Biochemist: One aspartate stands out on this glyoxalase from Parachlamydiaceae: it sits in a loop, and the starting nanobody gathers its framework around it. Both chains are numbered sequentially, without antibody numbering.

Target: MRTYHHLGIPTKEAKEGETYHANLKFSSTPFGANEFRIQWHRFDDDCEFNEIVKTIPHVAFKVDDLEAEIQDKIVVFGPYSPIKGFRAAMIITDDGFPIEFIETDLTDEKLIALEGKEALNINNINIK

Starting nanobody: QVQLVESGGGLVQAGGSLRLSCAASGYTENIYLMGWFRQAPGKEREGVAAMITSDGEPLYADSVKGRFTISRDKGKNTVYLQMDSLKPEDTATYYCAAHEYLGMFRIRSHWGQGTQVTVSS

Folding the sequences together gives this model.
Amino acid sequence: MRTYHHLGIPTKEAKEGETYHANLKFSSTPFGANEFRIQWHRFDDDCEFNEIVKTIPHVAFKVDDLEAEIQDKIVVFGPYSPIKGFRAAMIITDDGFPIEFIETDLTDEKLIALEGKEALNINNINIK
Amino acid sequence: QVQLVESGGGLVQAGGSLRLSCAASGYTENIYLMGWFRQAPGKEREGVAAMITSDGEPLYADSVKGRFTISRDKGKNTVYLQMDSLKPEDTATYYCAAHEYLGMFRIRSHWGQGTQVTVSS
Repeated sequence: MRTYHHLGIPTKEAKEGETYHANLKFSSTPFGANEFRIQWHRFDDDCEFNEIVKTIPHVAFKVDDLEAEIQDKIVVFGPYSPIKGFRAAMIITDDGFPIEFIETDLTDEKLIALEGKEALNINNINIK
Repeated sequence: QVQLVESGGGLVQAGGSLRLSCAASGYTENIYLMGWFRQAPGKEREGVAAMITSDGEPLYADSVKGRFTISRDKGKNTVYLQMDSLKPEDTATYYCAAHEYLGMFRIRSHWGQGTQVTVSS
């Protein structure tokens, strides 16, 4: 089953409530910061993420089995695990749209409480 | 208008090699991804390999990693797929695709007409 989790949008503007992830050289707002789960990302010029991640909006879905969802897909980012119990990967559809899949045992309330804690993100993200 | 023309398909024995080419005309700087998709009869179309155009980063489906190599010419308008160690399961029509990001959630996709690859056992 695929359940909407958030819409991720790249931006050049600093956003109120963003957290800077110095090791990855980008900022993000919490996905729980608004009722529609819109998450903004702002990338430093020397951020090493690829251009799809840095420039194109993506839709994220919570899924039951990450490996099954990404099997035989072109994966553009991940799999990665920013915290224990949370894994994600981003694929590209036939139409070129980035889709992120999230597999987690954590509740939304727990995830929102953990957002912005830089140390939890630092060691589990693949950097290309 | 972007137009994509594939070539290089054919019949080959298992274990053999083929090299596909996709020439783009009308190429624009908005194209962020070029690559190859394939479709066998009775199956859904699946991604094979793609290249992120800004830096040439190659991406592969797991089923082809280590066997297929995507590359491009210096002009960046032609993408190649070198297919080695071919298996009967690779038999499909191979389509070149290019995706443009037009801003404001608009993605435009361009597709070639396809080239047949047949791998005999």

Structural biologist: That is the target's Asp94, which forms a salt bridge with the binder's Arg45 and lies against its Phe37 and Trp111. The binder's CDR loops cover the largely hydrophobic surface nearby. Every structure and binding effect here is a computed estimate, and nothing has been measured.

Biochemist: The first round is Ala50Lys+Phe105Arg. In the binder, CDR2's Ala50 grazes target Ile74, and CDR3's Phe105 rests on target Leu7, Ile9 and Pro57. Is it predicted to enhance affinity, reduce it, or be neutral?

Structural biologist: Reduce it sharply, with no reliable pose. Both positions face hydrophobic surface, where burying a charge is probably costly.

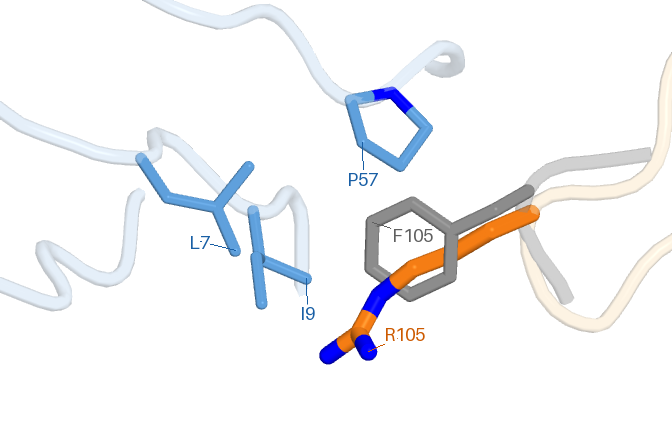
Phe105Arg beside target Leu7, Ile9 and Pro57, with the old side chain gray, the new one orange and target residues blue. Each close-up shows one of several predicted models, with close polar atoms joined by dashes; the text goes by what most predictions agree on, which may be fewer bonds.

Biochemist: Next is Leu59Asp+Tyr101Phe. CDR2's Leu59 contacts target Ile74 and Val76, and CDR3's Tyr101 contacts target Ile56 and Pro57. Should I expect binding to change?

Structural biologist: Yes, expect it to be much worse, with no dependable placement. A carboxylate suits those greasy neighbours poorly, though the lost hydroxyl may also matter.

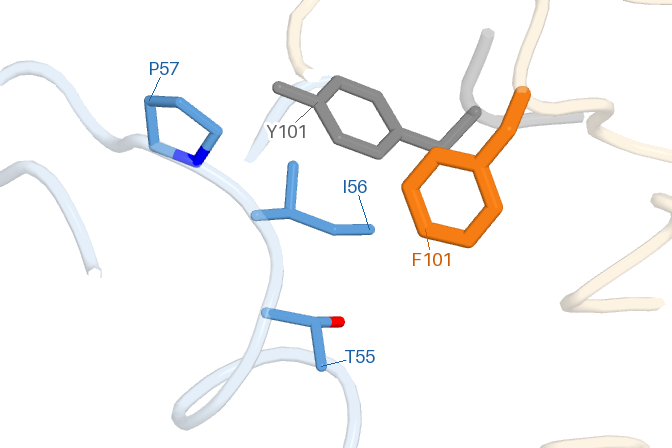
Tyr101Phe, overlaid on the earlier pose, near target Thr55, Ile56 and Pro57.

Biochemist: Ile52Phe+Tyr101Thr changes that tyrosine along with CDR2's Ile52, which touches the target's Asn50 and its own Ile52. Does predicted binding go down?

Structural biologist: Yes, steeply, and the docking becomes uncertain. Phenylalanine may crowd its spot, while threonine may fall short of target Ile56.

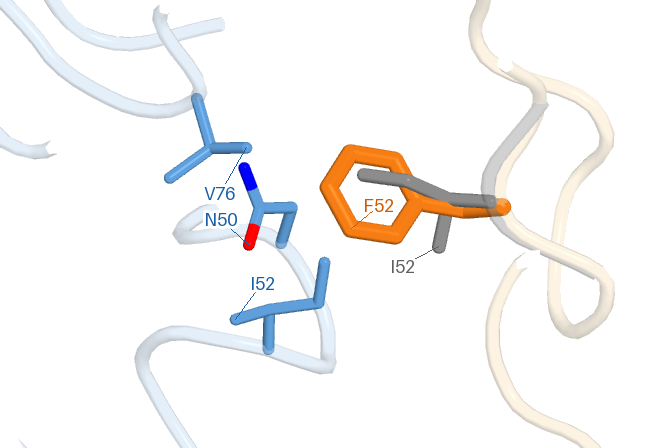
Ile52Phe, overlaid on the earlier pose, near target Asn50, Ile52 and Val76.

Biochemist: In Leu59Ile+Ser109Leu, the leucine on target Ile74 and Val76 changes shape, and CDR3 gives up a serine hydrogen-bonded to the target's Asp95 backbone. Does that strengthen modelled binding?

Structural biologist: No, it comes out far weaker, without a credible pose. Leucine's side chain cannot hydrogen-bond, and isoleucine's earlier branch may fit badly.

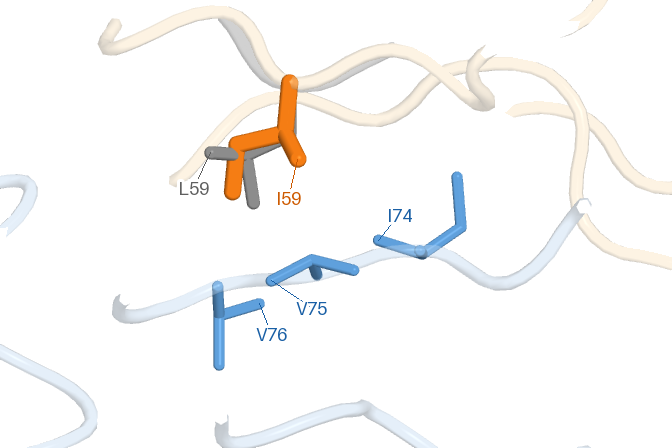
Leu59Ile near target Ile74, Val75 and Val76.

Biochemist: How would you classify Tyr101Thr+Ile107Val? Tyr101 covers target Ile56 and Pro57, while CDR3's Ile107 lies on target Gly96 and Phe97.

Structural biologist: Strongly affinity-reducing in the prediction. Thr101 makes no lasting contact, Val107 keeps only Phe97, and the binder's Tyr32 leaves target Ile52. The shorter side chains probably leave this patch underfilled.

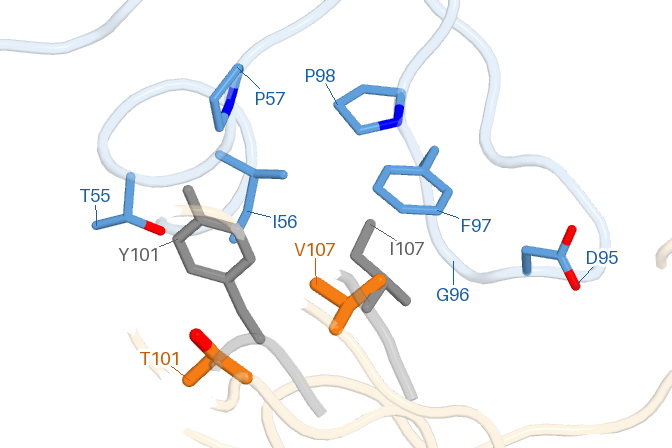
Tyr101Thr+Ile107Val near target Ile56, Pro57, Gly96 and Phe97.

Biochemist: Should I expect Ser54Asp+Leu59Thr to leave binding intact? CDR2's Ser54 sits against target Glu51, and Leu59 against target Ile74 and Val76.

Structural biologist: Expect a change for the worse. Asp54 puts a negative charge beside Glu51, which likely repels it. Thr59 touches target Val75 and hydrogen-bonds to its backbone, but gives up the leucine's packing.

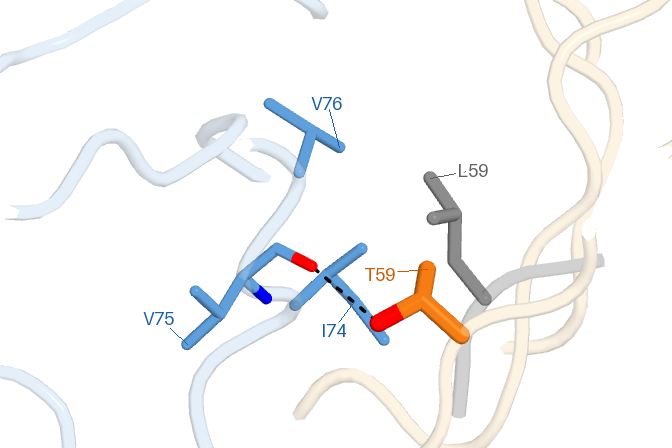
Leu59Thr near target Ile74, Val75 and Val76.

Biochemist: Leu59Tyr+Ile107Phe puts rings where leucine meets target Ile74 and Val76 and isoleucine meets target Gly96 and Phe97. Does predicted binding fall?

Structural biologist: No, it rises, and this replaces the starting design as the incumbent. Tyr59 keeps Val76 and hydrogen-bonds to target Asn50, Phe107 spans target Ile56 and Phe97, and the binder's Ala50 settles onto Ile74. Longer reach plausibly helps, though the credit cannot be divided.

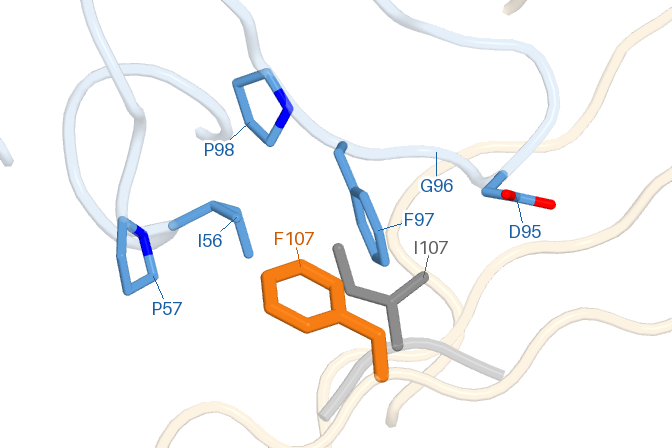
Ile107Phe near target Ile56, Gly96 and Phe97.

Biochemist: On that incumbent comes Tyr32Ser+Tyr59Leu, undoing the tyrosine at target Asn50 and Val76. CDR1's Tyr32 lies on target Ile52 and Ile56 and hydrogen-bonds to the Gly96 backbone. Is modelled binding stronger?

Structural biologist: No, weaker. Ser32 only brushes the isoleucines, and Leu59 regains Ile74 but cannot bond to Asn50. Framework contacts rearrange too, and the Arg45 salt bridge disappears. Losing either tyrosine could be responsible.

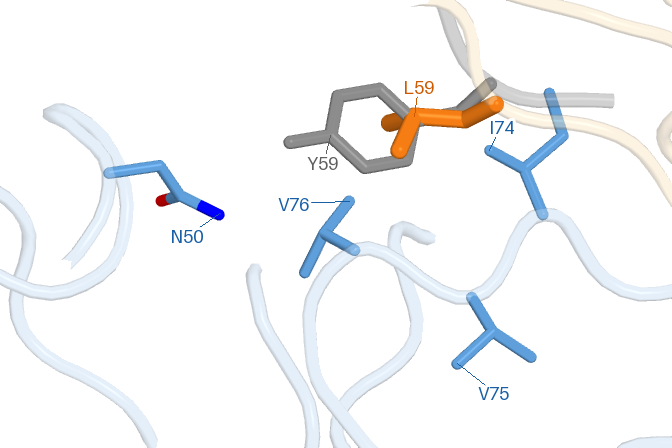
Tyr59Leu near target Asn50, Ile74 and Val76.

Biochemist: Classify Tyr59Asn+Ser109Tyr. Tyr59 bridges target Asn50 and Val76, and Ser109 bonds to the target's Asp95 backbone.

Structural biologist: Predicted to reduce affinity greatly, with no trustworthy pose. Asparagine is probably too short to span that gap, and tyrosine may be too bulky for the serine's place.

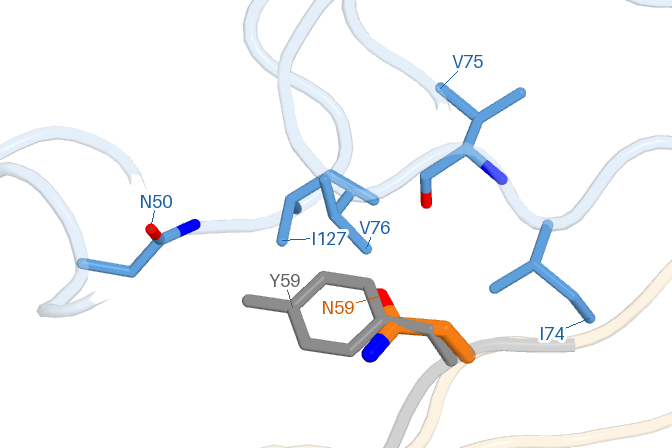
Tyr59Asn near target Asn50, Ile74 and Val76.

Biochemist: Should I expect Leu33Ile+Tyr101Trp to change binding? CDR1's Leu33 touches target Ile92, and Tyr101 touches target Ile56 and Pro57.

Structural biologist: Yes, expect it to worsen. Yet Ile33 keeps Ile92, and Trp101 adds target Thr55 to the tyrosine's partners. The binder's Asp62 and Ser63 lose backbone hydrogen bonds to target Asp72, but the contacts offer no clear explanation.

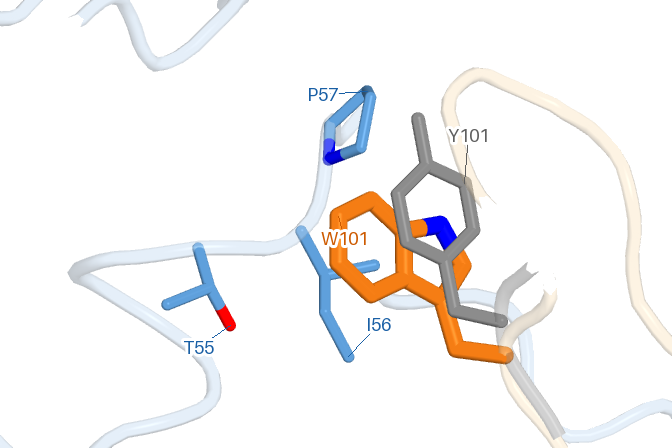
Tyr101Trp near target Thr55, Ile56 and Pro57.

Biochemist: Ser54Gly+Tyr101Met removes the side chain against target Glu51 and replaces the ring on target Ile56 and Pro57. Does computed binding drop?

Structural biologist: Yes, a long way. Gly54 hardly reaches Glu51, and Met101 only skims target Thr55 and Ile56. The binder shifts, and its Phe105 leaves target Leu7. Methionine may offer neither a ring's packing nor a good hydrogen bond.

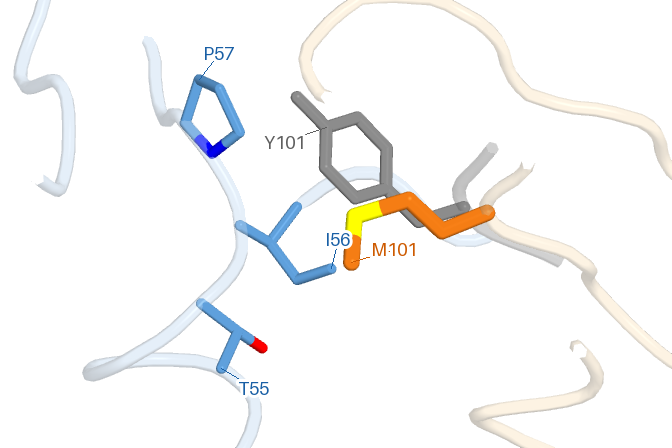
Tyr101Met near target Thr55, Ile56 and Pro57.

Biochemist: Does Tyr32Gln+Phe105Ile strengthen predicted binding? Tyr32 engages target Ile52, Ile56 and Gly96, and Phe105 covers target Leu7, Ile9 and Pro57.

Structural biologist: No, it is much weaker, and no convincing complex forms. Both rings cover hydrophobic surface that the replacements probably cannot match.

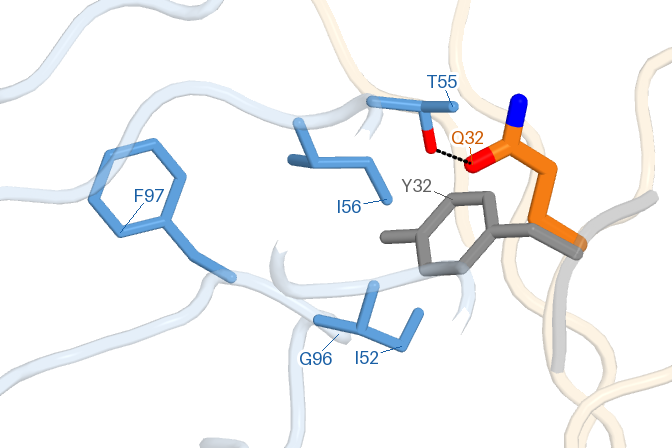
Tyr32Gln near target Ile52, Ile56 and Gly96.

Biochemist: Which class is Tyr59Val+Phe107Asn? Tyr59 meets target Asn50 and Val76, and Phe107 meets target Ile56 and Phe97.

Structural biologist: Heavily affinity-reducing, as modelled, with the pose unresolved. Valine cannot make tyrosine's hydrogen bond, and a small amide is likely a poor partner for isoleucine and phenylalanine.

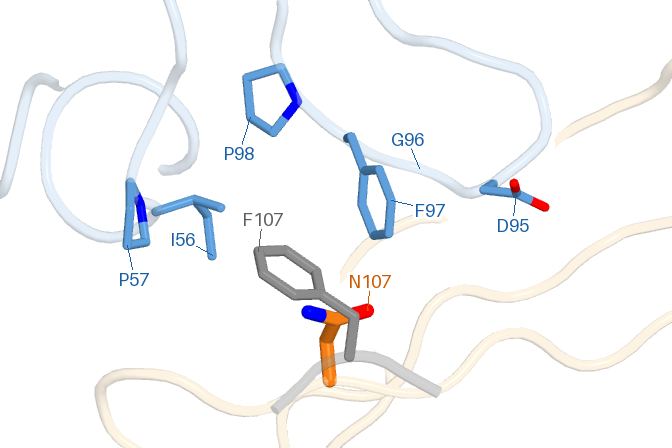
Phe107Asn, overlaid on the earlier pose, near target Ile56, Gly96 and Phe97.

Biochemist: Ser54Thr+Tyr101Val puts branched residues at the contacts with target Glu51 and with target Ile56 and Pro57. Should I expect binding to hold?

Structural biologist: Expect it to become far worse, with no settled pose. Valine, like threonine earlier, may be too short at 101. The extra methyl at 54 cannot be judged separately.

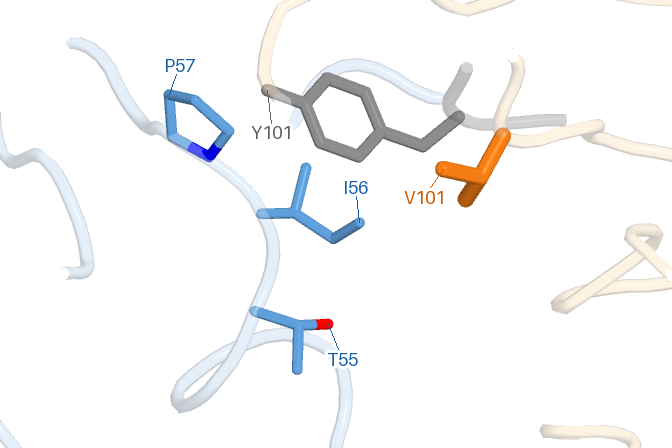
Tyr101Val, overlaid on the earlier pose, near target Thr55, Ile56 and Pro57.

Biochemist: In Ala50Val+Tyr101Gln, the alanine on target Ile74 grows, and the ring on target Ile56 and Pro57 becomes an amide. Does predicted binding decline?

Structural biologist: No, it improves, making this the incumbent. Val50 touches both Ile74 and target Ile92. Gln101 keeps Ile56 and hydrogen-bonds to the target's Thr55 backbone, while CDR3's Met104 now lies on target Ile9, Pro10 and Pro57. The framework loses some contact with target Asp72, including an unfavorable approach by the binder's Glu46. Fuller packing and the new bond may both contribute.

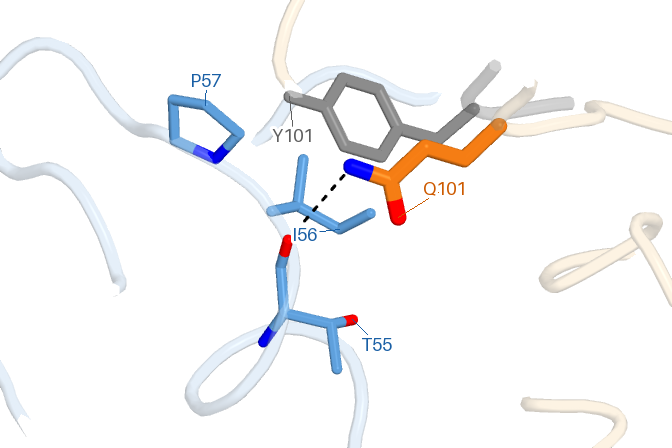
Tyr101Gln near target Thr55, Ile56 and Pro57.

Biochemist: Building on that, Tyr32Gly+Tyr59Phe removes the side chain on target Ile52, Ile56 and Gly96, plus the hydroxyl bonded to target Asn50. Is computed binding stronger?

Structural biologist: No, it weakens. Gly32 has no persistent contact, and Phe59 retains only target Val76. The binder's Leu33 picks up Ile52, but its Gln101 loses Ile56. Tyr32 may help seat its neighbours, though the missing hydroxyl at 59 could also count.

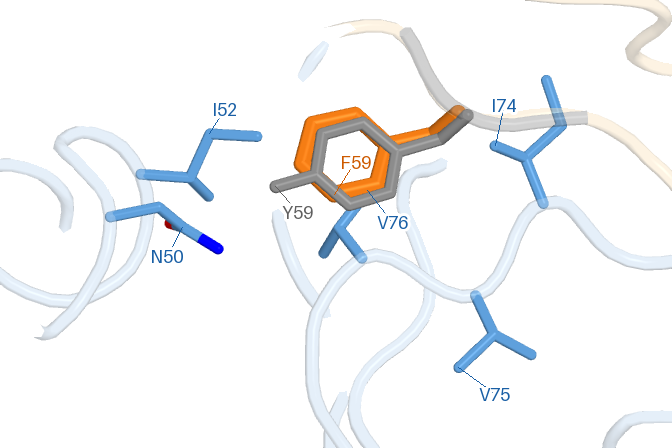
Tyr59Phe near target Asn50, Ile74 and Val76.

Biochemist: How would you classify Tyr32Ser+Met104Trp? Tyr32 sits on target Ile52, Ile56 and Gly96, and Met104 on target Ile9, Pro10 and Pro57.

Structural biologist: Severely affinity-reducing by prediction, with no reliable docking. Serine gives up the ring's packing, and rigid tryptophan may not fit where flexible methionine does.

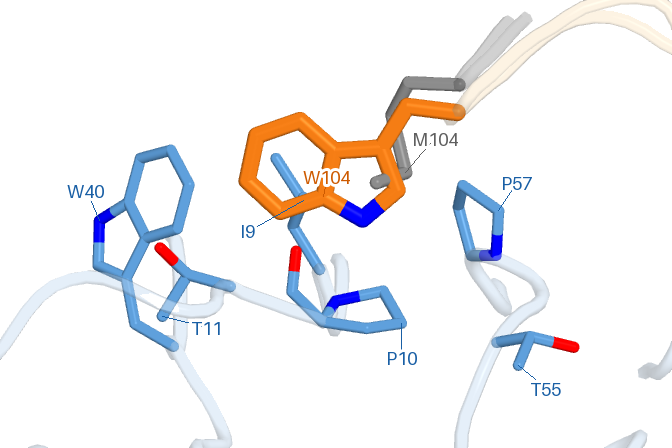
Met104Trp, overlaid on the earlier pose, near target Ile9, Pro10 and Pro57.

Biochemist: Which design is best overall?

Structural biologist: The incumbent, carrying Ala50Val+Leu59Tyr+Tyr101Gln+Ile107Phe. It is predicted to bind far better than the start, with a confidently modelled interface.

Final nanobody: QVQLVESGGGLVQAGGSLRLSCAASGYTENIYLMGWFRQAPGKEREGVAVMITSDGEPYYADSVKGRFTISRDKGKNTVYLQMDSLKPEDTATYYCAAHEQLGMFRFRSHWGQGTQVTVSS

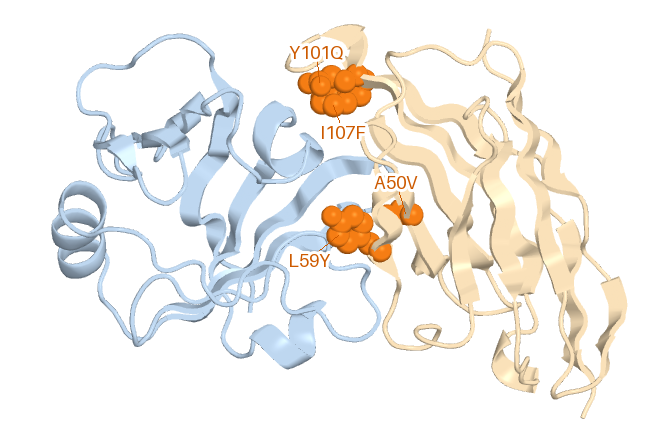
The final complex, with the target pale blue, the binder pale orange and side chains that differ from the start as orange spheres.

Biochemist: So what does this target want from a binder?

Structural biologist: The mutations came in pairs, so single preferences are inferences. The predictions favor aromatic rings at binder positions 32, 105 and 107, covering target Ile52, Ile56, Ile9, Pro57 and Phe97, with methionine alongside at 104. They favor a small hydrophobic residue at 50 against target Ile74 and Ile92, and side chains that both pack and hydrogen-bond: Tyr59 toward target Asn50 and Val76, and Gln101 toward target Thr55 and Ile56. The binder's Arg45, Phe37 and Trp111 still hold target Asp94, while its His99 bonds to that loop's backbone.

They disfavor charges against the hydrophobic patches, an acid beside target Glu51, shrinking the rings at 32, 59, 105 or 107, and short branched residues at 101. Bulk alone is not rewarded either, since variants with tryptophan at 101 or 104 are both predicted to lose ground.